# Single-residue swaps in a nanobody designed against a bacterial GIY-YIG domain-containing protein

Target, a bacterial GIY-YIG domain-containing protein (possibly one domain of it): MWSIYIIRCGDRSLYTGISNNVAKRFAVHQSGSSKAAKYTRTRHPLRLVFTAEIGTKSAASRMEYCVKQLPKRTKENLVAGTISLSDLGLIKT

Starting nanobody (VHH): QVQLVESGGGLVQAGGSLRLSCAASGRTSSILRVAWFRRAPGKEREFVAAIIMSDGSTYYTDSVKGRFTISRDHAKNTVSLQMNSLRPEDTAVYYCAAHLIGVRDTRMYASWGQGTRVTVSA

Predicted structure:
Amino acid sequence: MWSIYIIRCGDRSLYTGISNNVAKRFAVHQSGSSKAAKYTRTRHPLRLVFTAEIGTKSAASRMEYCVKQLPKRTKENLVAGTISLSDLGLIKT
Amino acid sequence: QVQLVESGGGLVQAGGSLRLSCAASGRTSSILRVAWFRRAPGKEREFVAAIIMSDGSTYYTDSVKGRFTISRDHAKNTVSLQMNSLRPEDTAVYYCAAHLIGVRDTRMYASWGQGTRVTVSA
């Protein structure tokens, strides 16, 4: 099961990623190791603010691409729970 | 599983204040976001406020900005809604709801409380 997740970075920016184990992947980001994304390594502290189960890695990768293209205001609405991925037409209900 | 219980509702005069509490139990570490909704008689349930448990970010519907404050207490597993400068139009049943890690997005809120009634008299 692949999920999409969003991290709130220390500079208030939002980082989007995918994983089949979000808790483990987030721990890698928090560790600051070379296995973490360069973006998050320089923008501590990090907080996990959104997750959603998607399905296959391929489906999650397509979702990640779409979500990364969204305006920051729309990503904030996802995080707030005032709009869903389904509302945006990104997943079928 | 997560259980939510609201408290703090009651009758108050316009201009007054109330503080609602949402106590969480069960797998509370799985909670990403807690939100308050309200439903007035004859109306659909509407979003009031939300707080992101991990970073403390808050969100408010426009009609309550500056009057309502959502806050969290990790030690007590509670989320509170401080409601100041109350108006008769704030009269509703208030519900807290939680979004959990590992839920598909189509079920934005997986756990709901029973509701607490707030009545604001003129």

The site combined a strand surface of the target, made up of R8, R12 and R47 to E53, with a helical stretch from E76 to A80 and the residues that follow it. In the starting design, CDR1 and CDR2 each reached both strand and helix, CDR3 touched target T51, G81, S84 and L85, and framework residue F47 rested against target T82. Residues are numbered sequentially along each chain, not by an antibody scheme.

All structures and binding effects described here were computed, not measured. Each variant carried one swap and was compared with the reference, meaning the best design up to that point.

## Variant 1: H99K

Binder H99 in CDR3, which hydrogen-bonded to the backbone of target T51, was replaced with lysine. The swap was predicted to be beneficial and was carried forward.

K99 only grazed T51. Elsewhere, binder Y59 gained packing against target E76, while binder R33 lost its packing against target G81. These small shifts did not clearly explain the gain.

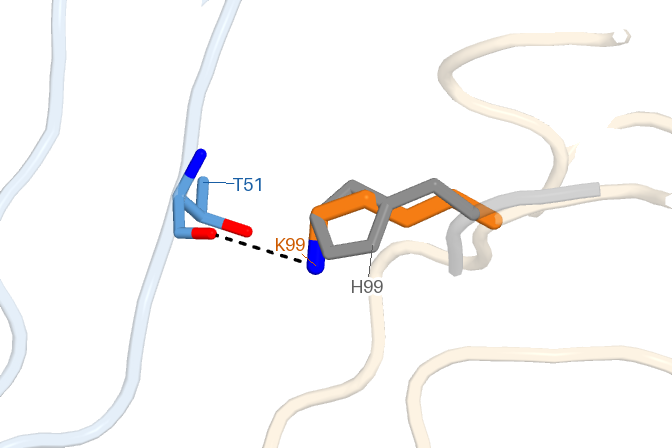
H99K beside target T51, with the old side chain in gray, the new one in orange and the target in blue. Dashes in these pictures mark polar contacts in a single prediction; the discussion ignores those that don't recur across predictions.

## Variant 2: D105K

Lysine reversed the charge of binder D105 in CDR3, which in the reference made only glancing contact with target E53. This was predicted to be strongly deleterious, and D105 was retained.

The variant could not be placed reliably on the target. So faint an original contact did not account for the loss, although the aspartate may have helped to shape a CDR3 that already held several basic residues.

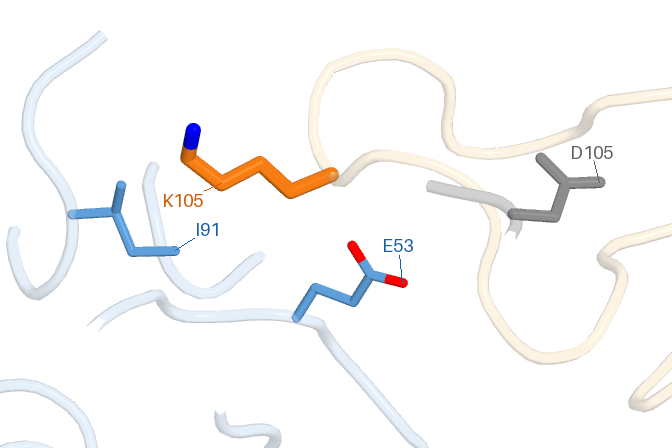
D105K laid onto the earlier design's pose, with target E53 and I91.

## Variant 3: K99R

Binder K99, lying just within reach of target T51, was changed to arginine. Binding was predicted to strengthen, and this variant became the reference.

R99 hydrogen-bonded to the T51 backbone. Further along CDR3, the backbone of G102 gained a hydrogen bond to T51, and V103 paired its backbone with that of target E53, while binder Y59 lost packing against target V79. Arginine combines long reach with a broad hydrogen-bonding group, which may have aligned CDR3 along the target strand better than histidine or lysine did.

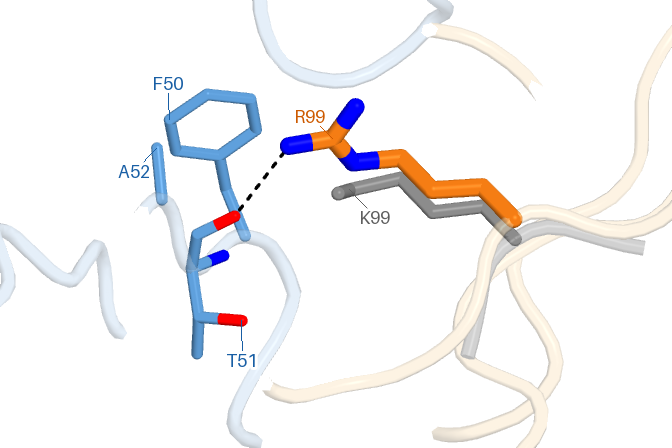
K99R with target F50, T51 and A52.

## Variant 4: M108N

In CDR3, binder M108 lay against G81, in the loop after the target helix. Its replacement with asparagine was predicted to be advantageous and was kept.

N108 merely brushed target G81 and S84, so no added bond explained the result. A smaller, polar side chain may have suited this edge of the interface, where glycine offered methionine little surface to pack against.

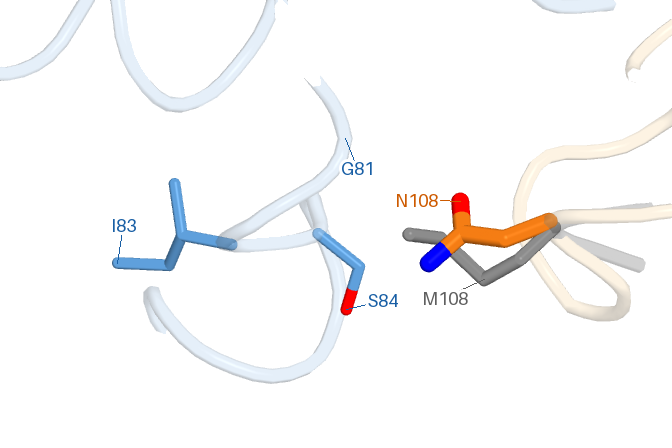
M108N with target G81, I83 and S84.

## Variant 5: Y59I

Binder Y59 in CDR2 hydrogen-bonded to target R8 and E76 and lay against E76, V79 and A80 of the helix. Isoleucine in its place was predicted to weaken binding greatly, leaving the reference unchanged.

No dependable binding arrangement emerged. Isoleucine lacks both the hydroxyl and the flat ring of tyrosine, so it probably could not link the polar groups of strand and helix while covering the helix surface.

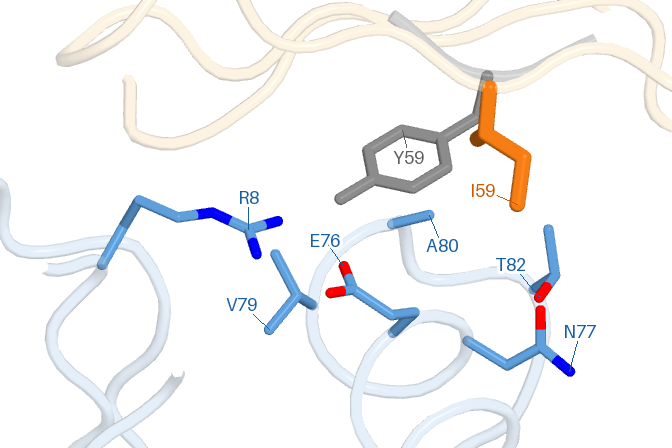
Y59I with target R8, E76, N77, V79, A80 and T82.

## Variant 6: R33L

Leucine replaced binder R33 in CDR1, which hydrogen-bonded to the backbones of target V79 and A80 and rested on A80 and G81. The swap was predicted to be severely damaging and was not kept.

The position of the nanobody became uncertain. The end of a helix exposes backbone carbonyls that arginine is well suited to cap, and leucine, with no side-chain donor, presumably left them unpaired.

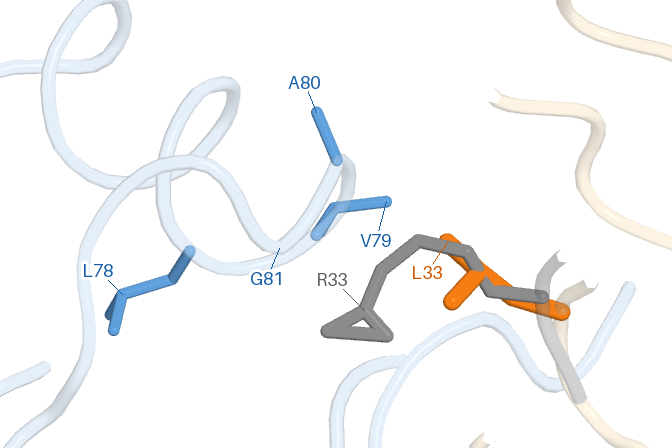
R33L with target L78, V79, A80 and G81.

## Variant 7: R33E

The same binder arginine, bonded to the target backbone at V79 and A80, was next exchanged for glutamate. A large weakening of binding was predicted, and R33 stayed.

The modelled complex was too uncertain for contacts to be assigned. Glutamate cannot ordinarily donate hydrogen bonds to carbonyls, and its charge was probably ill matched to the partially negative C-terminal end of the helix.

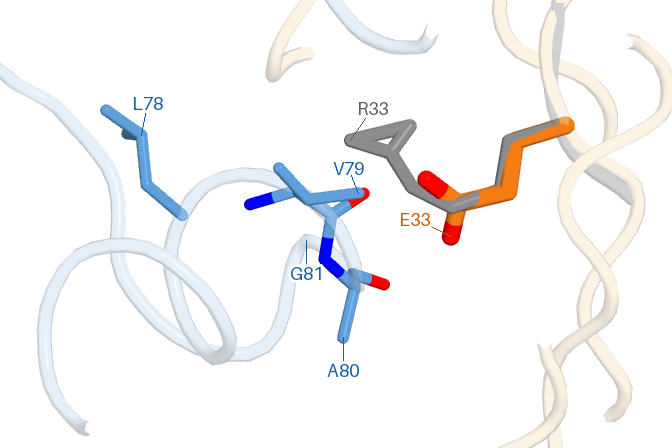
R33E laid onto the earlier design's pose, with target L78, V79, A80 and G81.

## Variant 8: R104Y

Binder R104 in CDR3, in light contact with target M1, E53 and I54, was swapped for tyrosine. This variant was predicted to be deleterious and was set aside.

Y104 did settle against M1 and E53, but the closer contact brought no net benefit. A positive charge near the acidic E53 may have been worth more than the packing of an aromatic ring.

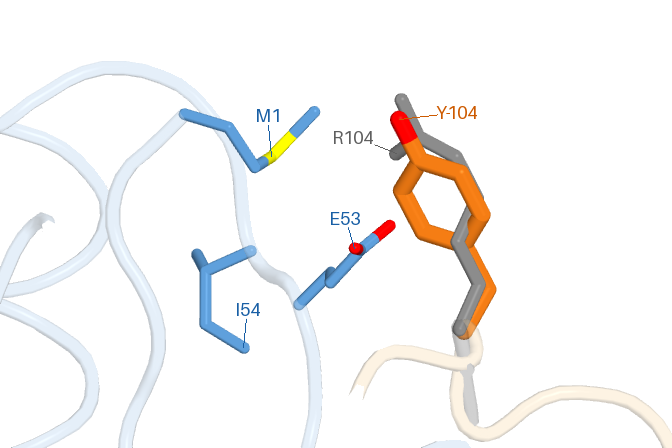
R104Y with target M1, E53 and I54.

## Variant 9: N108S

Serine took the place of binder N108, which skimmed target G81 and S84. The swap was predicted to weaken binding, so the reference kept asparagine.

S108 made no consistent contact with the target. Since asparagine was favored over both methionine and serine, polarity alone did not seem sufficient. The position may have suited a polar side chain just long enough to reach the target.

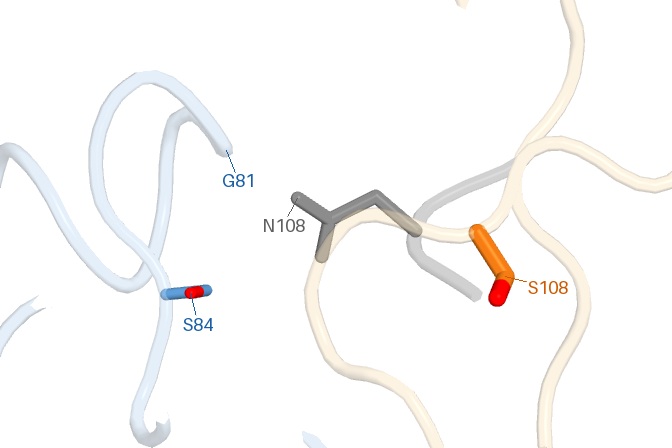
N108S with target G81 and S84.

## Variant 10: R33T

Binder R33, with its hydrogen bonds to target V79 and A80 and its packing against A80 and G81, was changed to threonine. The effect was predicted to be highly deleterious, and the swap was dropped.

T33 scarcely reached V79 and A80. Binder R99 gave up its bond to target T51 and bonded instead to the backbones of target L78 and V79, while binder D55 lost packing against target V49. Threonine was probably too short to cap the helix, and R99 appeared to fill the vacancy at the expense of its own hold on the strand.

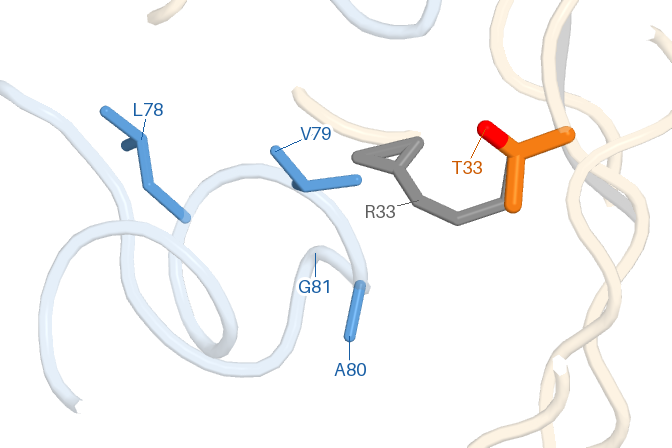
R33T with target L78, V79, A80 and G81.

## Variant 11: V103S

Binder V103 in CDR3 met target E53 through a hydrogen bond between their backbones. Serine at this position was predicted to be beneficial, and the variant became the new reference.

S103 preserved the backbone bond, and neighboring R104 gained a salt bridge with E53. The benefit was therefore probably indirect: removing a branched, hydrophobic side chain may have let the loop bring R104 up to the carboxylate.

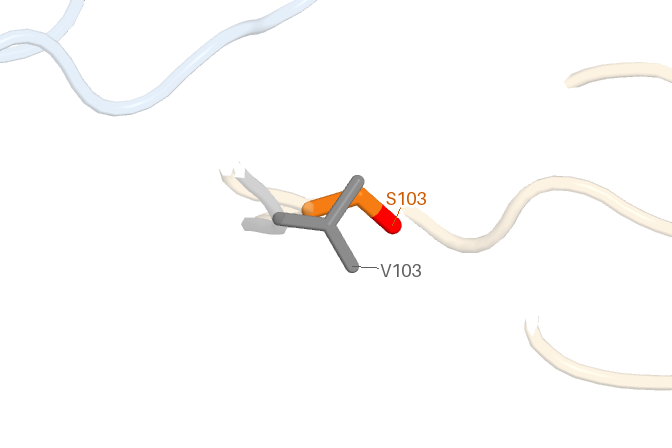
V103S, with no target residue close enough to be drawn.

## Variant 12: I52R

Arginine was introduced at binder I52, a CDR2 residue nestled against target V49 on the strand and V79 on the helix. It was predicted to be very damaging, and isoleucine was retained.

No trustworthy placement of the nanobody was obtained. These valines form a nonpolar patch, where a long, charged side chain would likely be both crowded and costly to bury.

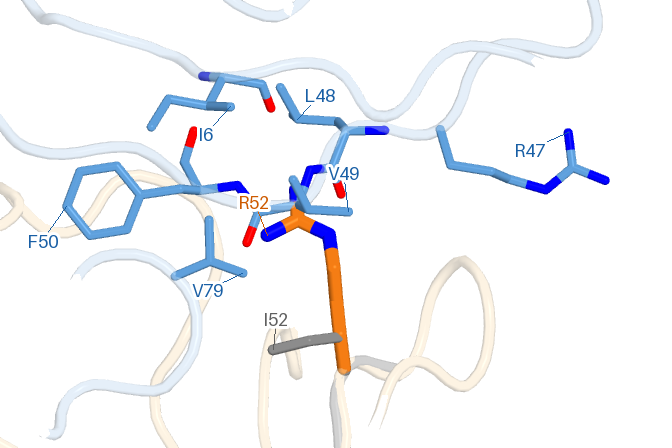
I52R laid onto the earlier design's pose, with target I6, R47, L48, V49, F50 and V79.

## Variant 13: R33L

Leucine was tried again at binder position 33, now in the reference carrying S103, where R33 still bonded to the backbones of target V79 and A80 and lay against A80. Binding was again predicted to weaken sharply, and the reference stood.

As before, the nanobody had no well-defined position on the target. The salt bridge gained in CDR3 apparently could not make up for losing the hydrogen bonds at the helix end.

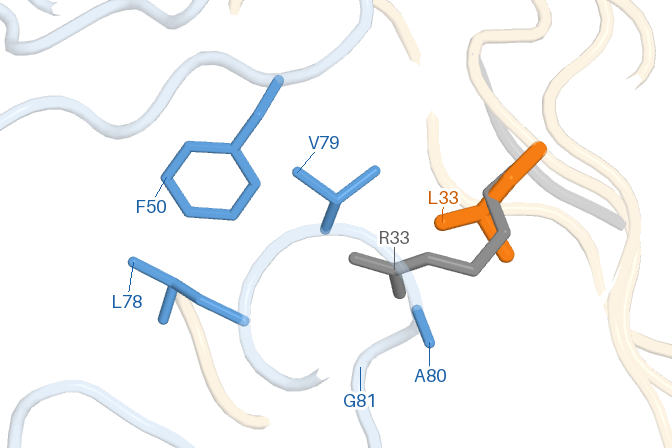
R33L laid onto the earlier design's pose, with target F50, L78, V79, A80 and G81.

## Variant 14: D55P

Binder D55 in CDR2 formed salt bridges with target R8 and R12 and sat against R8, R47 and V49. Its swap to proline was predicted to be strongly deleterious and was not carried forward.

New contacts could not be read with confidence. Proline removed the negative charge facing a cluster of target arginines and also restricted the loop backbone. Either change could have been responsible, and this variant did not separate them.

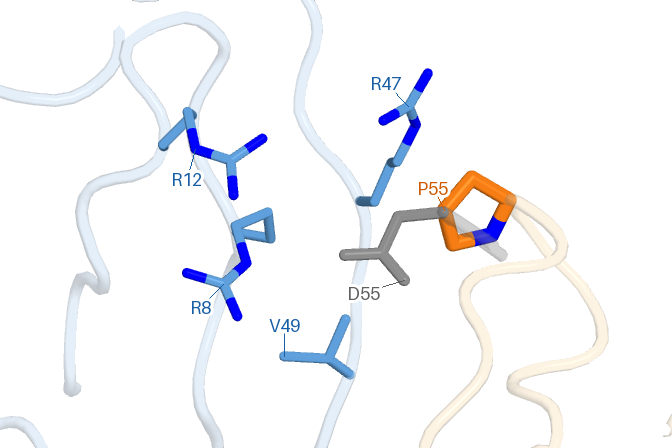
D55P with target R8, R12, R47 and V49.

## Variant 15: L32V

In CDR1, binder L32 made nonpolar contact with target V49 and F50 and was shortened to valine. Although chemically conservative, the swap was predicted to be severely damaging, so leucine remained.

The variant yielded no reliable complex. Valine is shorter and branches closer to the backbone, so it may have failed to reach the strand surface or disturbed the placement of adjacent binder R33.

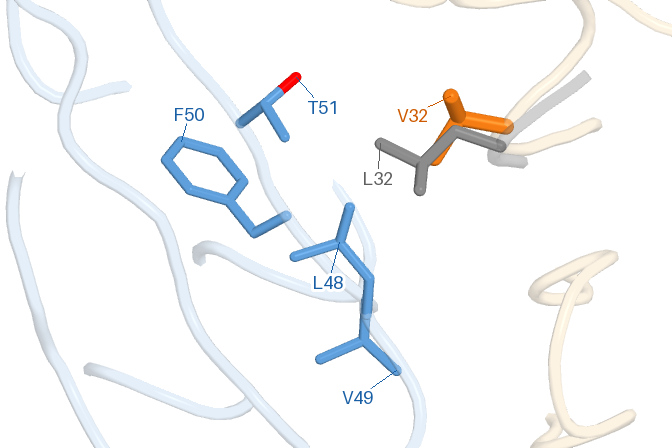
L32V with target L48, V49, F50 and T51.

## Variant 16: G102R

Binder G102 in CDR3, whose backbone hydrogen-bonded to target T51, was replaced with arginine. This was predicted to weaken binding by a wide margin, and glycine was kept.

R102 made only marginal contact with target T51 and E53. The backbone of binder I101 now bonded to T51, and binder N108 and Y109 bonded to the backbones of target G81 and A80, respectively. However, binder R104 lost its salt bridge with E53, and binder D55 lost packing against target R8. The bulky side chain probably forced CDR3 into another arrangement, whose new hydrogen bonds did not repay the losses.

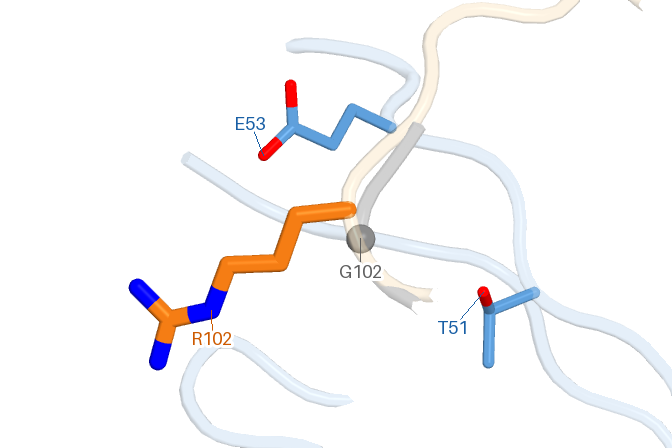
G102R with target T51 and E53.

## Variant 17: R33K

Lysine was substituted for binder R33, which rested on target A80 and bonded to the V79 and A80 backbones. The swap was predicted to be highly damaging and was discarded.

The binding geometry was left unresolved even though the positive charge was preserved. Taken with the leucine, glutamate and threonine variants, this suggested that the helix end called for the reach and planar, hydrogen-donating guanidinium group of arginine.

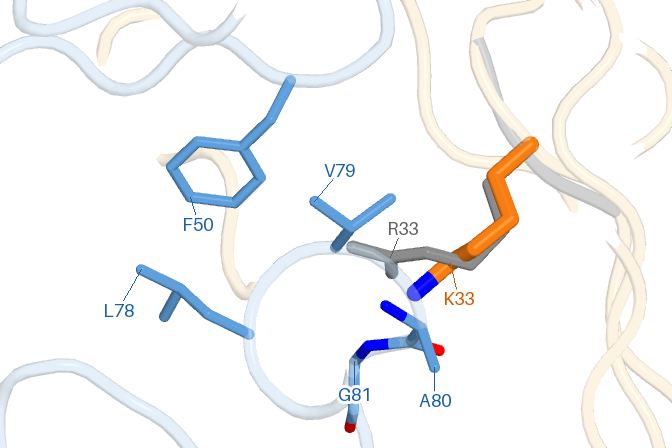
R33K laid onto the earlier design's pose, with target F50, L78, V79, A80 and G81.

## The final design: H99R/V103S/M108N

The best design overall was variant 11: QVQLVESGGGLVQAGGSLRLSCAASGRTSSILRVAWFRRAPGKEREFVAAIIMSDGSTYYTDSVKGRFTISRDHAKNTVSLQMNSLRPEDTAVYYCAARLIGSRDTRNYASWGQGTRVTVSA

It differed from the start only in CDR3, with position 99 reaching arginine by way of lysine. Together, the swaps were predicted to strengthen binding greatly, and the interface was modelled with confidence.

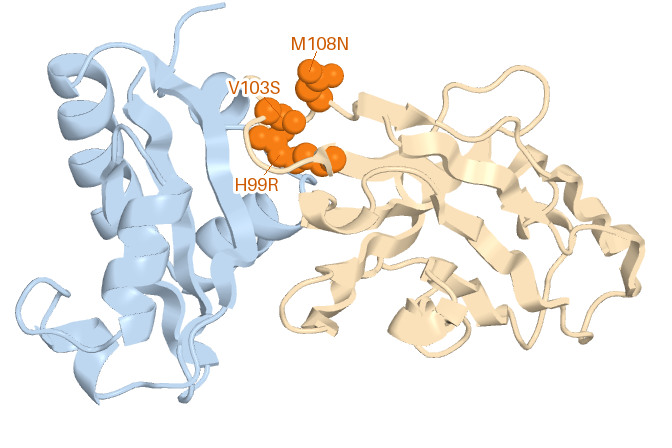
The whole final complex, with the target in pale blue, the binder in pale orange and the side chains of H99R/V103S/M108N as orange spheres.

## What the predictions favor against this target

The predictions favored keeping the CDR1 and CDR2 residues that spanned strand and helix. These were arginine at binder position 33 for the target backbone at V79 and A80, tyrosine at 59 for target R8 and the helix surface, and aspartate at 55 for target R8 and R12. Leucine at 32 and isoleucine at 52 covered the nonpolar patch of target V49, F50 and V79. Among these positions, only 33 was tested with several alternatives. Binder F47, S54 and S57 also contacted the target but were never varied.

In CDR3, the predictions favored a loop lying along the target strand, with arginine at 99 and glycine at 102 bonding to target T51, and serine at 103 and arginine at 104 engaging target E53. Aspartate at 105 and asparagine at 108 were preferred despite little direct contact.

The swaps predicted to be most damaging replaced R33 (even with lysine), shortened L32, removed the ring and hydroxyl of Y59, or placed arginine at 52 or 102, proline at 55 or lysine at 105. Added contacts were not enough by themselves: the favored designs kept the hold on the helix end and the nonpolar patch while fitting CDR3 to the strand.